A binder for this site on the phosphatase NudJ from Catenovulum agarivorans faces a surface of mixed chemistry. Acidic loops border a helix that displays both charges and an aromatic ring. Charged groups give up water reluctantly and need partners in return, while the ring offers nonpolar surface to cover.

Target sequence: MFKPNTTIAWIVECNNKFLVVEEIENGINVINQPAGHLEKDESLEQAAKRELFEEAGIELEPQGLVGIYQSQVQGKDIQYLRFCYYCKVESEQLPALQPQDDDILAAHWFSIEQIEQKQLPHRSHMVQICFDDYIKGQRIPLSAVKSYL

Starting binder, a 92-residue minibinder: NSLEERVDRMIKRIDNHIHFYERQNNLKAAVNYMEKVIEKAGKFIKKALKSGKLSEKQKKKLRDAYEELLKKYVEILKKAEEEDDKDDDDDQ

Backbone model:
Amino acid sequence: MFKPNTTIAWIVECNNKFLVVEEIENGINVINQPAGHLEKDESLEQAAKRELFEEAGIELEPQGLVGIYQSQVQGKDIQYLRFCYYCKVESEQLPALQPQDDDILAAHWFSIEQIEQKQLPHRSHMVQICFDDYIKGQRIPLSAVKSYL
Amino acid sequence: NSLEERVDRMIKRIDNHIHFYERQNNLKAAVNYMEKVIEKAGKFIKKALKSGKLSEKQKKKLRDAYEELLKKYVEILKKAEEEDDKDDDDDQ
Repeated sequence: MFKPNTTIAWIVECNNKFLVVEEIENGINVINQPAGHLEKDESLEQAAKRELFEEAGIELEPQGLVGIYQSQVQGKDIQYLRFCYYCKVESEQLPALQPQDDDILAAHWFSIEQIEQKQLPHRSHMVQICFDDYIKGQRIPLSAVKSYL
Repeated sequence: NSLEERVDRMIKRIDNHIHFYERQNNLKAAVNYMEKVIEKAGKFIKKALKSGKLSEKQKKKLRDAYEELLKKYVEILKKAEEEDDKDDDDDQ
């Protein structure tokens, strides 16, 4: 029976900056959006809130999704199903970040220009795809994605 | 970073997770989280106590911390069972 890896991710924007995390993958520092696997006994939105808390130490209500993305790892029998939620925070001050997960090296508010200047590789091609789709205004309403547990 | 400081930081992060799940009204997730915490802590403490590299004060710190985690687990489990009893009508 085929079972893709279901992941939850976030685009969080505040004052033209984006929430990103640094983590280690295969021995190198990479930049990702806050993201992780769906766990047993939780809804998609519960997983989104948990991942944001664990990786950035903040709590937000999702406003919708940027997209739902199926991807194949090239040359492997591994697929990801990524649900990318978003929130645009209306605040004069950037929320304080406090990662709760030891696997997260740091959390940052970076502009797109700062992300490019850091010269850190993205965790995957999905990072750039999700940013691009968000910036061009792709949105899915929350009512289109429901969990029945 | 001393052992004592690392233990204190770990307990603080565990409290932050429990409080997060409580704010989300998701006590089942808090129970699942604490089960993983207790399992990992138990394995770590058993290995550390067998190492022969700890002072008696450090051993007491680890044992006291584990007991504190067990108390937190029992407390959240009790809360989750009380909430589950209220929702029994939805159990299929």

The structures and binding effects described here are inferred by computation, not observed in experiments.

At the outset, the binder's first helix lays His17 and Phe20 against target Phe53. Its Arg13 pairs with target Asp102, Asn16 hydrogen-bonds to Gln100, and Arg23 and Gln24 engage Glu59. From the second helix, Lys28 meets target Asp41 and Lys36 pairs with Glu39. Each candidate carries changes to the binder and is compared with the incumbent, the best design so far.

## Candidate 1: positions 17 and 85

With His17Ala and Asp85Lys, the modelled interaction gets much weaker. No reliable binding pose emerges. Alanine removes the ring that rested on target Phe53, a plausible cause, but the charge reversal at position 85, in the third helix and without steady target contact, may also contribute.

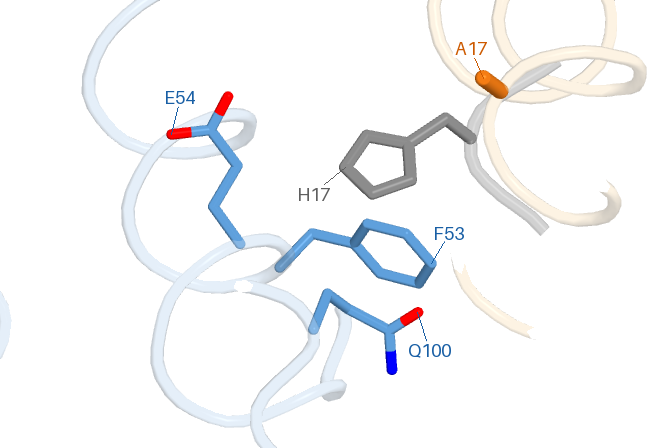
His17Ala beside target Phe53, Glu54 and Gln100, with the old side chain gray, the new one orange and target residues blue. These views use one predicted model apiece and draw its polar contacts as dashes; the text goes by what most predictions agree on, which may be fewer bonds.

## Candidate 2: position 29

Ala29Gly outperforms the starting design in silico and becomes the incumbent. Neither residue at this second-helix position makes steady contact with the target, so the contacts leave the gain unexplained. Glycine usually destabilizes helices, which makes this a poor basis for a general rule.

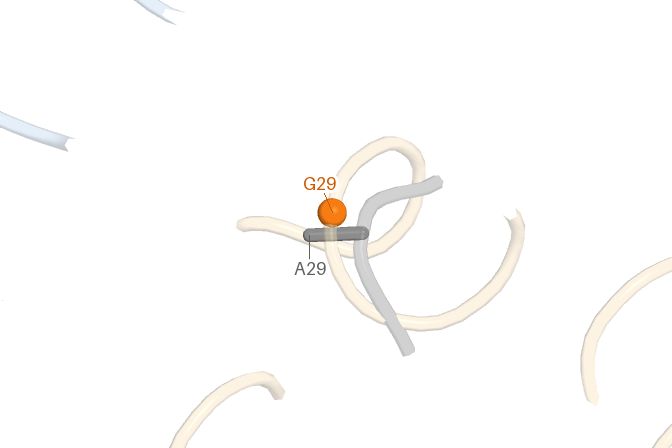
Ala29Gly, with no target residue near enough to draw.

## Candidate 3: position 20

Phe20Tyr makes the modelled interaction weaker and is not kept. Phenylalanine lies against target Lys49, Arg50, Phe53 and Glu59. Tyrosine gives up the Lys49 packing and adds a hydrogen bond to the Arg50 backbone. Meanwhile, binder His17 shifts from Phe53 to Glu54, which may offset the value of the new bond.

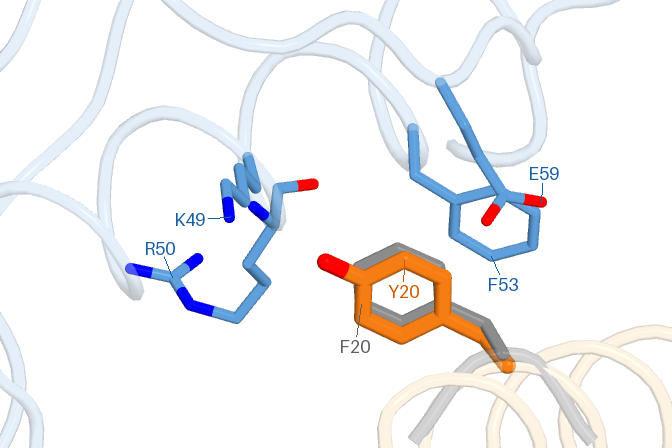
Phe20Tyr among target Lys49, Arg50, Phe53 and Glu59.

## Candidate 4: positions 20 and 40

Combining Phe20Tyr with Lys40Gln gives a candidate that underperforms badly in silico. Tyrosine now hydrogen-bonds to the backbones of target Lys49 and Arg50, and binder His17 adds contact with Glu54. Position 40, in the binder's second helix, has no steady partner before or after. Since tyrosine alone costs less, removing a positive charge near an acidic surface may account for the extra loss.

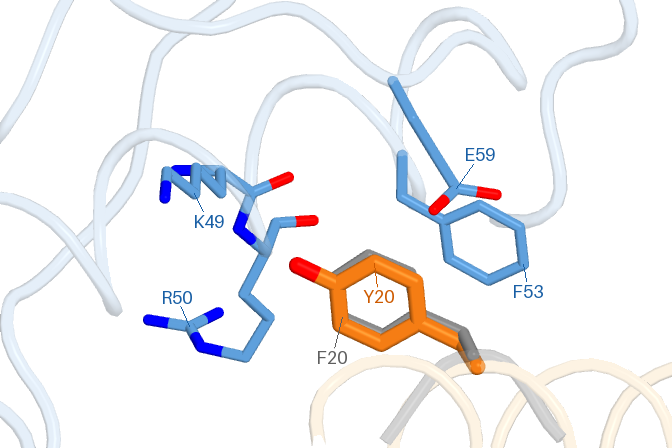
Phe20Tyr with target Lys49, Arg50, Phe53 and Glu59.

## Candidate 5: positions 20 and 36

Under Phe20Tyr and Lys36Arg, the modelled interaction gets weaker, and the incumbent stands. Arginine preserves the salt bridge to target Glu39 and adds packing against it, while binder Asn32 gains a hydrogen bond to Asp41. However, binder His17 again leaves Phe53 for Glu54, as it does with tyrosine alone.

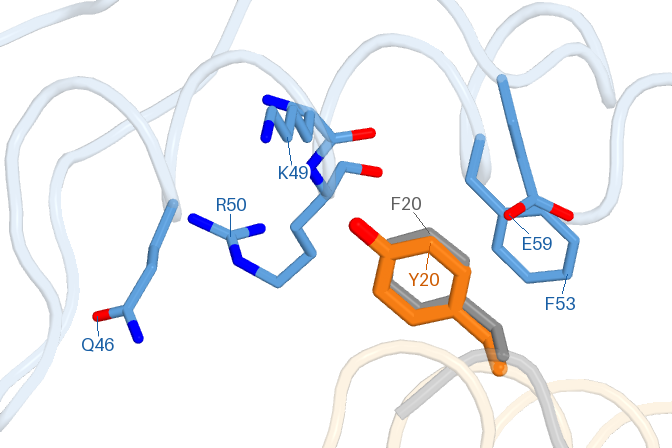
Phe20Tyr near target Gln46, Lys49, Arg50, Phe53 and Glu59.

## Candidate 6: positions 17 and 24

His17Met and Gln24Lys make the modelled interaction stronger, and both are carried forward. Where histidine touched target Phe53, the flexible, nonpolar methionine spans Phe53, Glu54 and Gln100. Lysine turns a hydrogen bond with target Glu59 into a salt bridge.

Elsewhere on the first helix, Arg13 gains contact with target Gln100 and a hydrogen bond to the Pro99 backbone, and Asn16 reaches Phe53. Both changes make chemical sense, but their contributions cannot be separated.

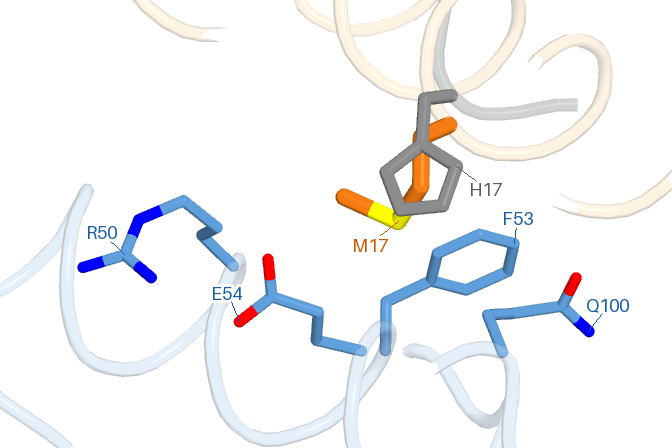
His17Met against target Arg50, Phe53, Glu54 and Gln100.

## Candidate 7: positions 10 and 20

Met10Arg with Phe20Tyr leaves the modelled interaction essentially unchanged, so neither is adopted. In the first helix, Met10 only grazes target Asp102, whereas arginine forms a salt bridge with it. Tyrosine makes its backbone bond to target Arg50. Binder Lys40 pairs with Asp103, and binder Asn16 loses Phe53. Because Arg13 already serves Asp102, another cation there may add little.

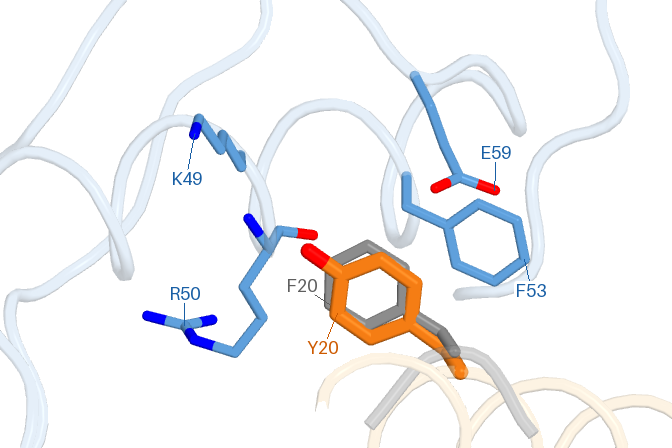
Phe20Tyr alongside target Lys49, Arg50, Phe53 and Glu59.

## Candidate 8: positions 21 and 32

The candidate bearing Tyr21Ser and Asn32Thr underperforms severely in silico. Its placement on the target becomes uncertain. In the incumbent, Tyr21 on the first helix leans on target Arg50, while Asn32 on the second hydrogen-bonds to Asp41 and the backbone of target Lys40. Serine lacks the ring and threonine lacks the amide, so either loss could matter.

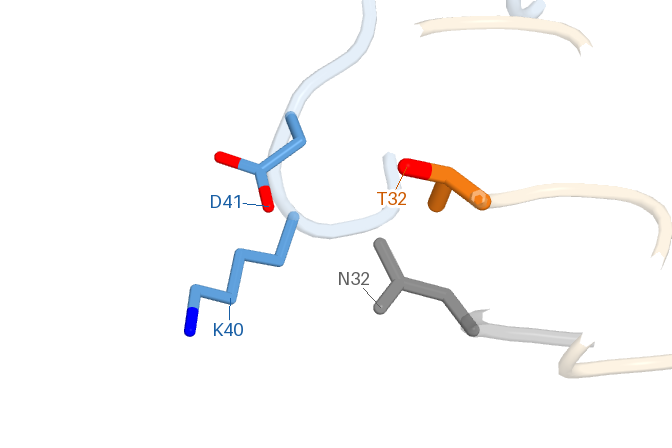
Asn32Thr next to target Lys40 and Asp41.

## Candidate 9: position 20

Phe20Tyr alone, now on the Met17 and Lys24 background, holds level in silico and is not retained. The hydrogen bond to the target's Arg50 backbone returns, as does the bridge from binder Lys40 to Asp103. Against that, binder Asn16 loses Phe53, and Lys28 and Asn32 lose their contacts with Asp41. The earlier penalty is gone, perhaps because Met17 stays on Phe53 where histidine slipped away.

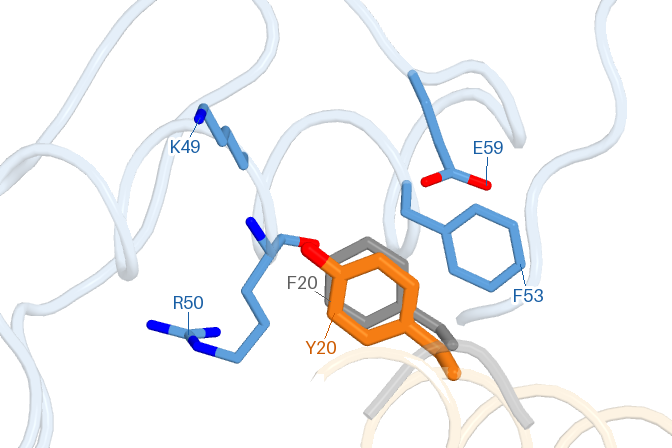
Phe20Tyr facing target Lys49, Arg50, Phe53 and Glu59.

## Candidate 10: positions 20 and 36

When Phe20Tyr and Lys36Arg are introduced into this background, the modelled interaction gets stronger, and both join the incumbent. Tyrosine bonds to the target's Arg50 backbone. Arginine's broad guanidinium group suits target Glu39, which it both pairs with and packs against, although it approaches the like charge of Arg50. Binder Lys40 bridges to Asp103 and Asn16 loses Phe53, but the Asp41 contacts survive.

Since tyrosine alone is neutral here, Arg36 appears to supply the gain, at least in its company. The same pair underperforms in silico in candidate 5, so its value depends on the surrounding residues.

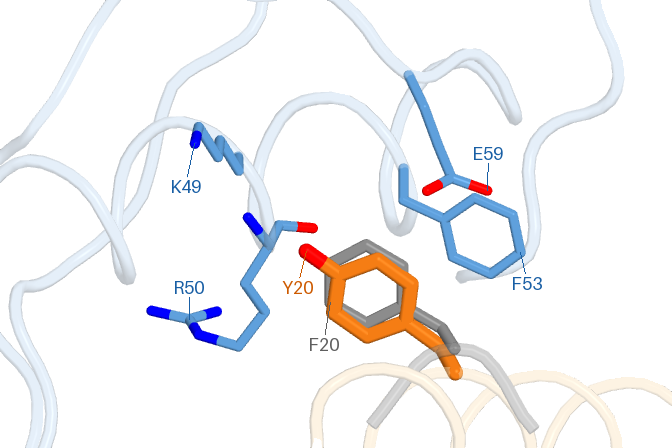
Phe20Tyr set against target Lys49, Arg50, Phe53 and Glu59.

## Candidate 11: positions 10 and 28

Met10Ile and Lys28Arg produce no appreciable shift in the modelled interaction and are set aside. Isoleucine makes fuller contact with target Asp102, and binder Arg6 gains a salt bridge to that residue. Arg28 rests on target Asp41 as lysine did, without forming a salt bridge, so this exchange seems to offer little new chemistry.

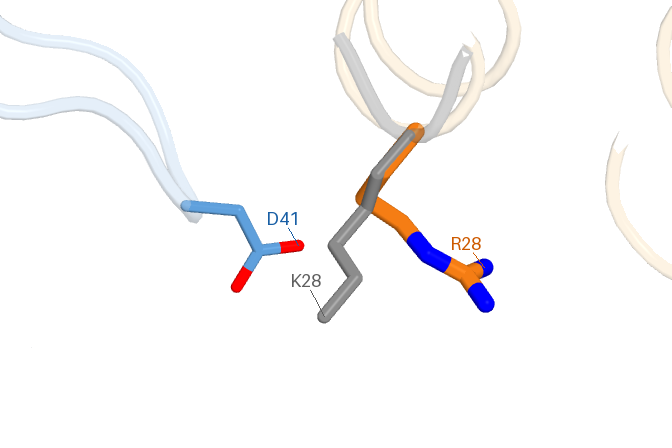
Lys28Arg beside target Asp41.

## Candidate 12: positions 6 and 13

With Arg6Tyr and Arg13Tyr in the first helix, performance in silico is about the same, and the incumbent remains. Arg6 has no steady partner, but Tyr6 reaches target Asp102, as does binder Met10. Tyr13 gives up the Asp102 salt bridge and the Pro99 backbone bond, lying instead along Gln100, Asp101 and Asp102. Broader packing may compensate for the lost polar bonds.

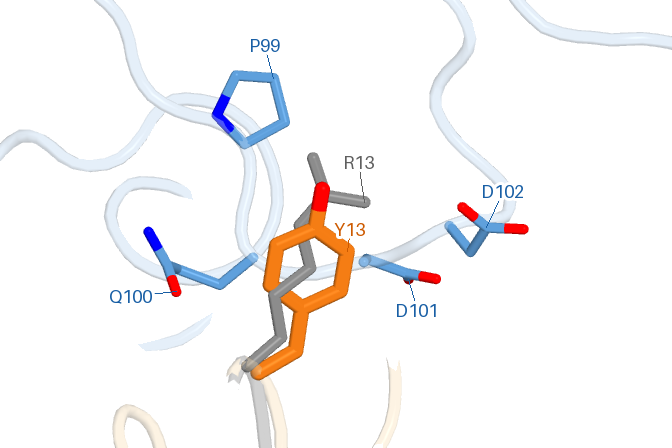
Arg13Tyr along target Pro99, Gln100, Asp101 and Asp102.

## Candidate 13: positions 21 and 28

After Tyr21Val and Lys28Phe, the modelled interaction gets far weaker. The complex has no dependable predicted arrangement. Valine removes the ring that met target Arg50, and phenylalanine replaces a cation beside Asp41 with a nonpolar group. Both candidates lacking Tyr21 fare badly, which suggests that it matters, though each carries a second change.

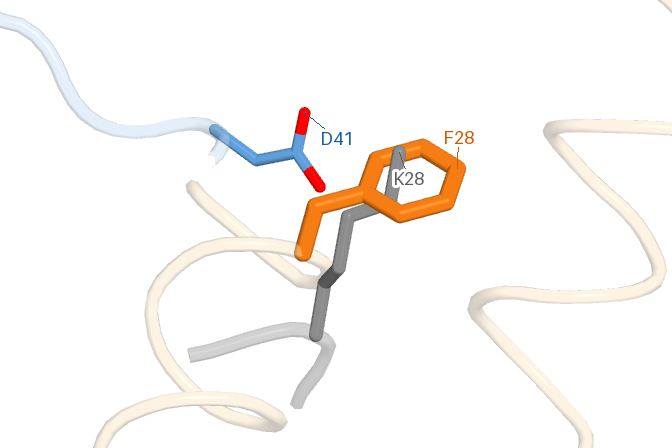
Lys28Phe near target Asp41.

## Candidate 14: position 36

Arg36Asp underperforms the incumbent in silico. The short, acidic side chain makes no steady target contact, forfeiting the salt bridge and packing with Glu39. Binder Lys40 also loses Asp103. Pairing with Glu39 appears to be worth more than relief from the nearby positive charge of target Arg50.

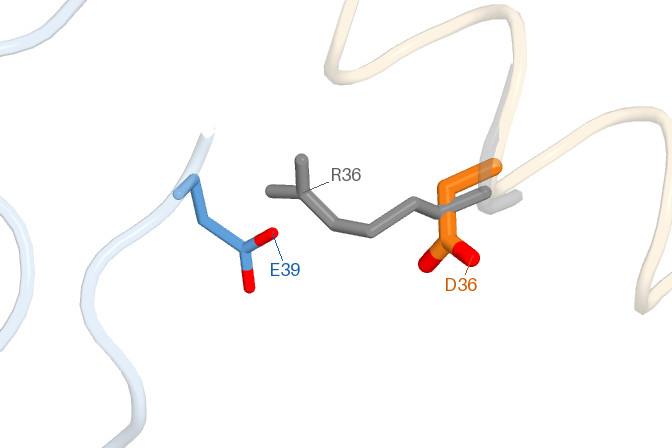
Arg36Asp opposite target Glu39.

## Candidate 15: positions 17 and 20

Met17Ala together with Tyr20Ile makes the modelled interaction much weaker. The binder can no longer be placed with confidence. Both original side chains cover target Phe53. Alanine has little of methionine's reach, and isoleucine offers neither a flat ring nor a hydroxyl for the target's Arg50 backbone. The pair probably hollows out the center of the interface.

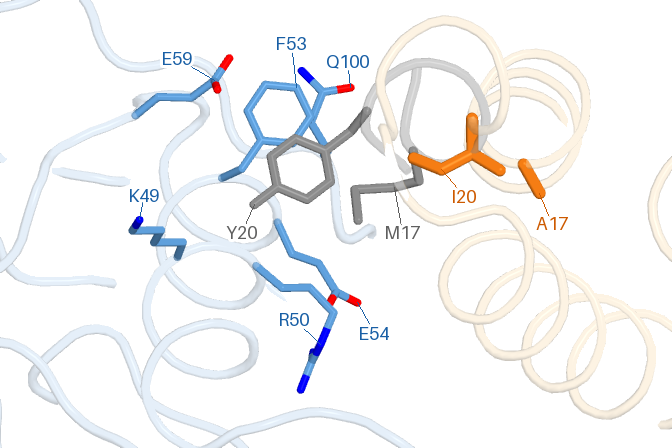
Tyr20Ile and Met17Ala laid onto the earlier design's pose, with target Lys49, Arg50, Phe53, Glu54, Glu59 and Gln100.

## Candidate 16: positions 13 and 20

Arg13His and Tyr20Asn yield a candidate that underperforms by a wide margin in silico. No trustworthy pose is available to inspect. Histidine is shorter than arginine and mostly neutral, a poorer partner for target Asp102, while asparagine removes the ring against Arg50, Phe53 and Glu59. Position 13 tolerates replacement in candidate 12, so suspicion leans toward position 20, without proof.

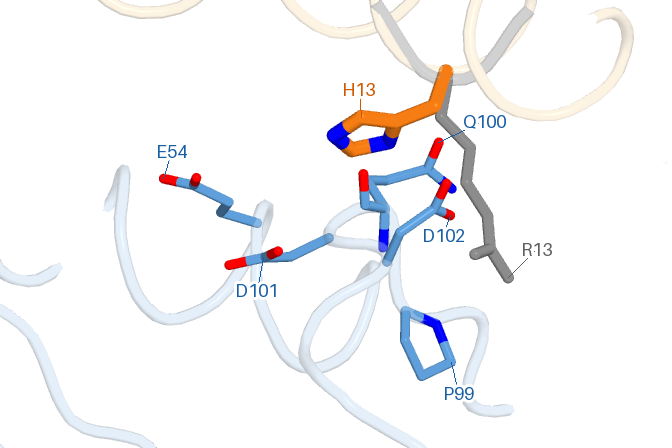
Arg13His laid onto the earlier design's pose, near target Glu54, Pro99, Gln100, Asp101 and Asp102.

## Candidate 17: position 26

Asn26Gln leaves the modelled interaction much as it was and is not kept. In the loop between the binder's first two helices, asparagine only brushes target Gln46, while the longer glutamine rests against it. This added contact between polar side chains seems to be worth little.

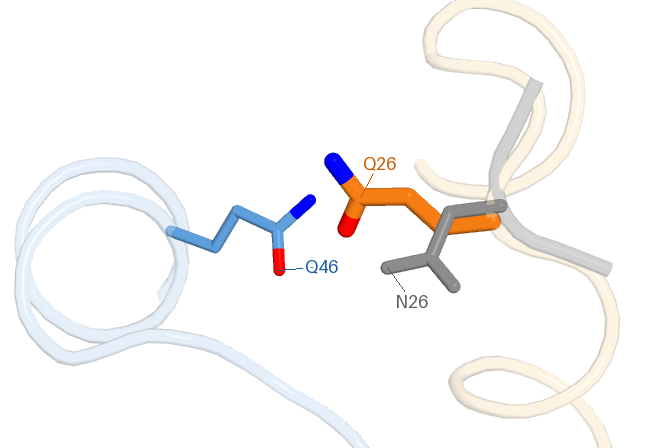
Asn26Gln beside target Gln46.

## Candidate 18: position 54

Leu54Val performs on a par with the incumbent in silico and is not adopted. Neither side chain at this binder loop position steadily touches the target, consistent with the lack of effect.

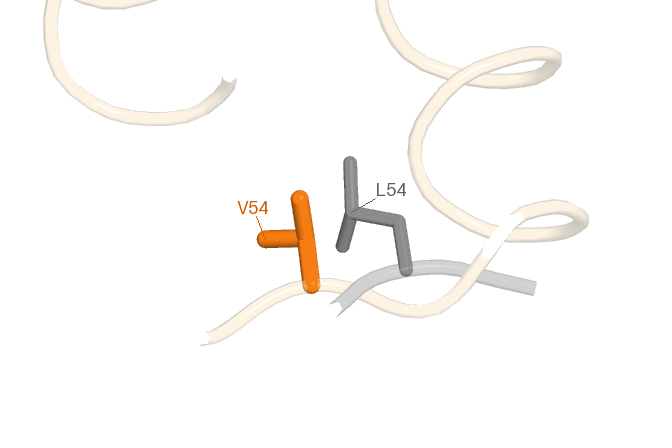
Leu54Val, with no target residue within drawing range.

## What this target asks of a binder

The best design overall is candidate 10, carrying His17Met, Phe20Tyr, Gln24Lys, Ala29Gly and Lys36Arg. It far outperforms the starting design in silico, and its interface is predicted with confidence.

Final sequence: NSLEERVDRMIKRIDNMIHYYERKNNLKGAVNYMERVIEKAGKFIKKALKSGKLSEKQKKKLRDAYEELLKKYVEILKKAEEEDDKDDDDDQ

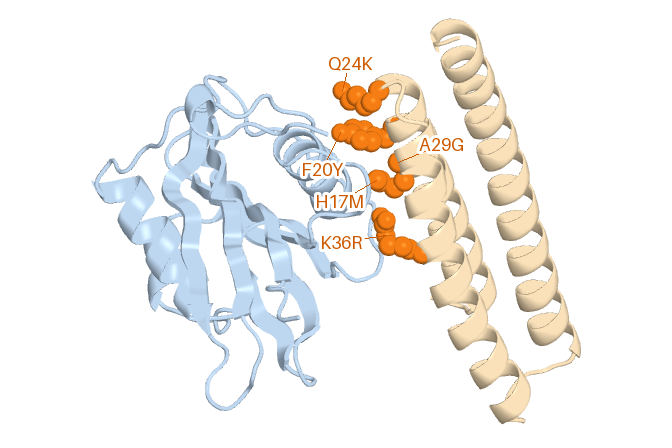
The final complex, with the target pale blue, the binder pale orange and side chains that differ from the start as orange spheres.

The predictions favor a center of large side chains over the target's helix: a long nonpolar residue such as Met17 across Phe53, Glu54 and Gln100, an aromatic ring at position 20 against Arg50 and Phe53, and Tyr21 on Arg50. Tyrosine at 20 is favored only alongside the other retained changes.

Around this center, they favor cations facing the acidic loops. Binder Arg23 and Lys24 pair with target Glu59, Arg36 with Glu39, Lys40 with Asp103, and Arg9 and Arg13 with Asp102, although tyrosines at 6 and 13 together do about as well. Binder Asn16 and Asn32 supply amide hydrogen bonds to Gln100 and Asp41 respectively, and Lys28 rests on Asp41. Gly29 is favored for reasons the contacts do not reveal.

The predictions argue against an acid at position 36. They also disfavor smaller side chains at 17, 20 and 21 and loss of the charge at 28 or 40, though that evidence comes from paired changes. Further contacts with target Asp102 or Gln46 bring no evident predicted gain.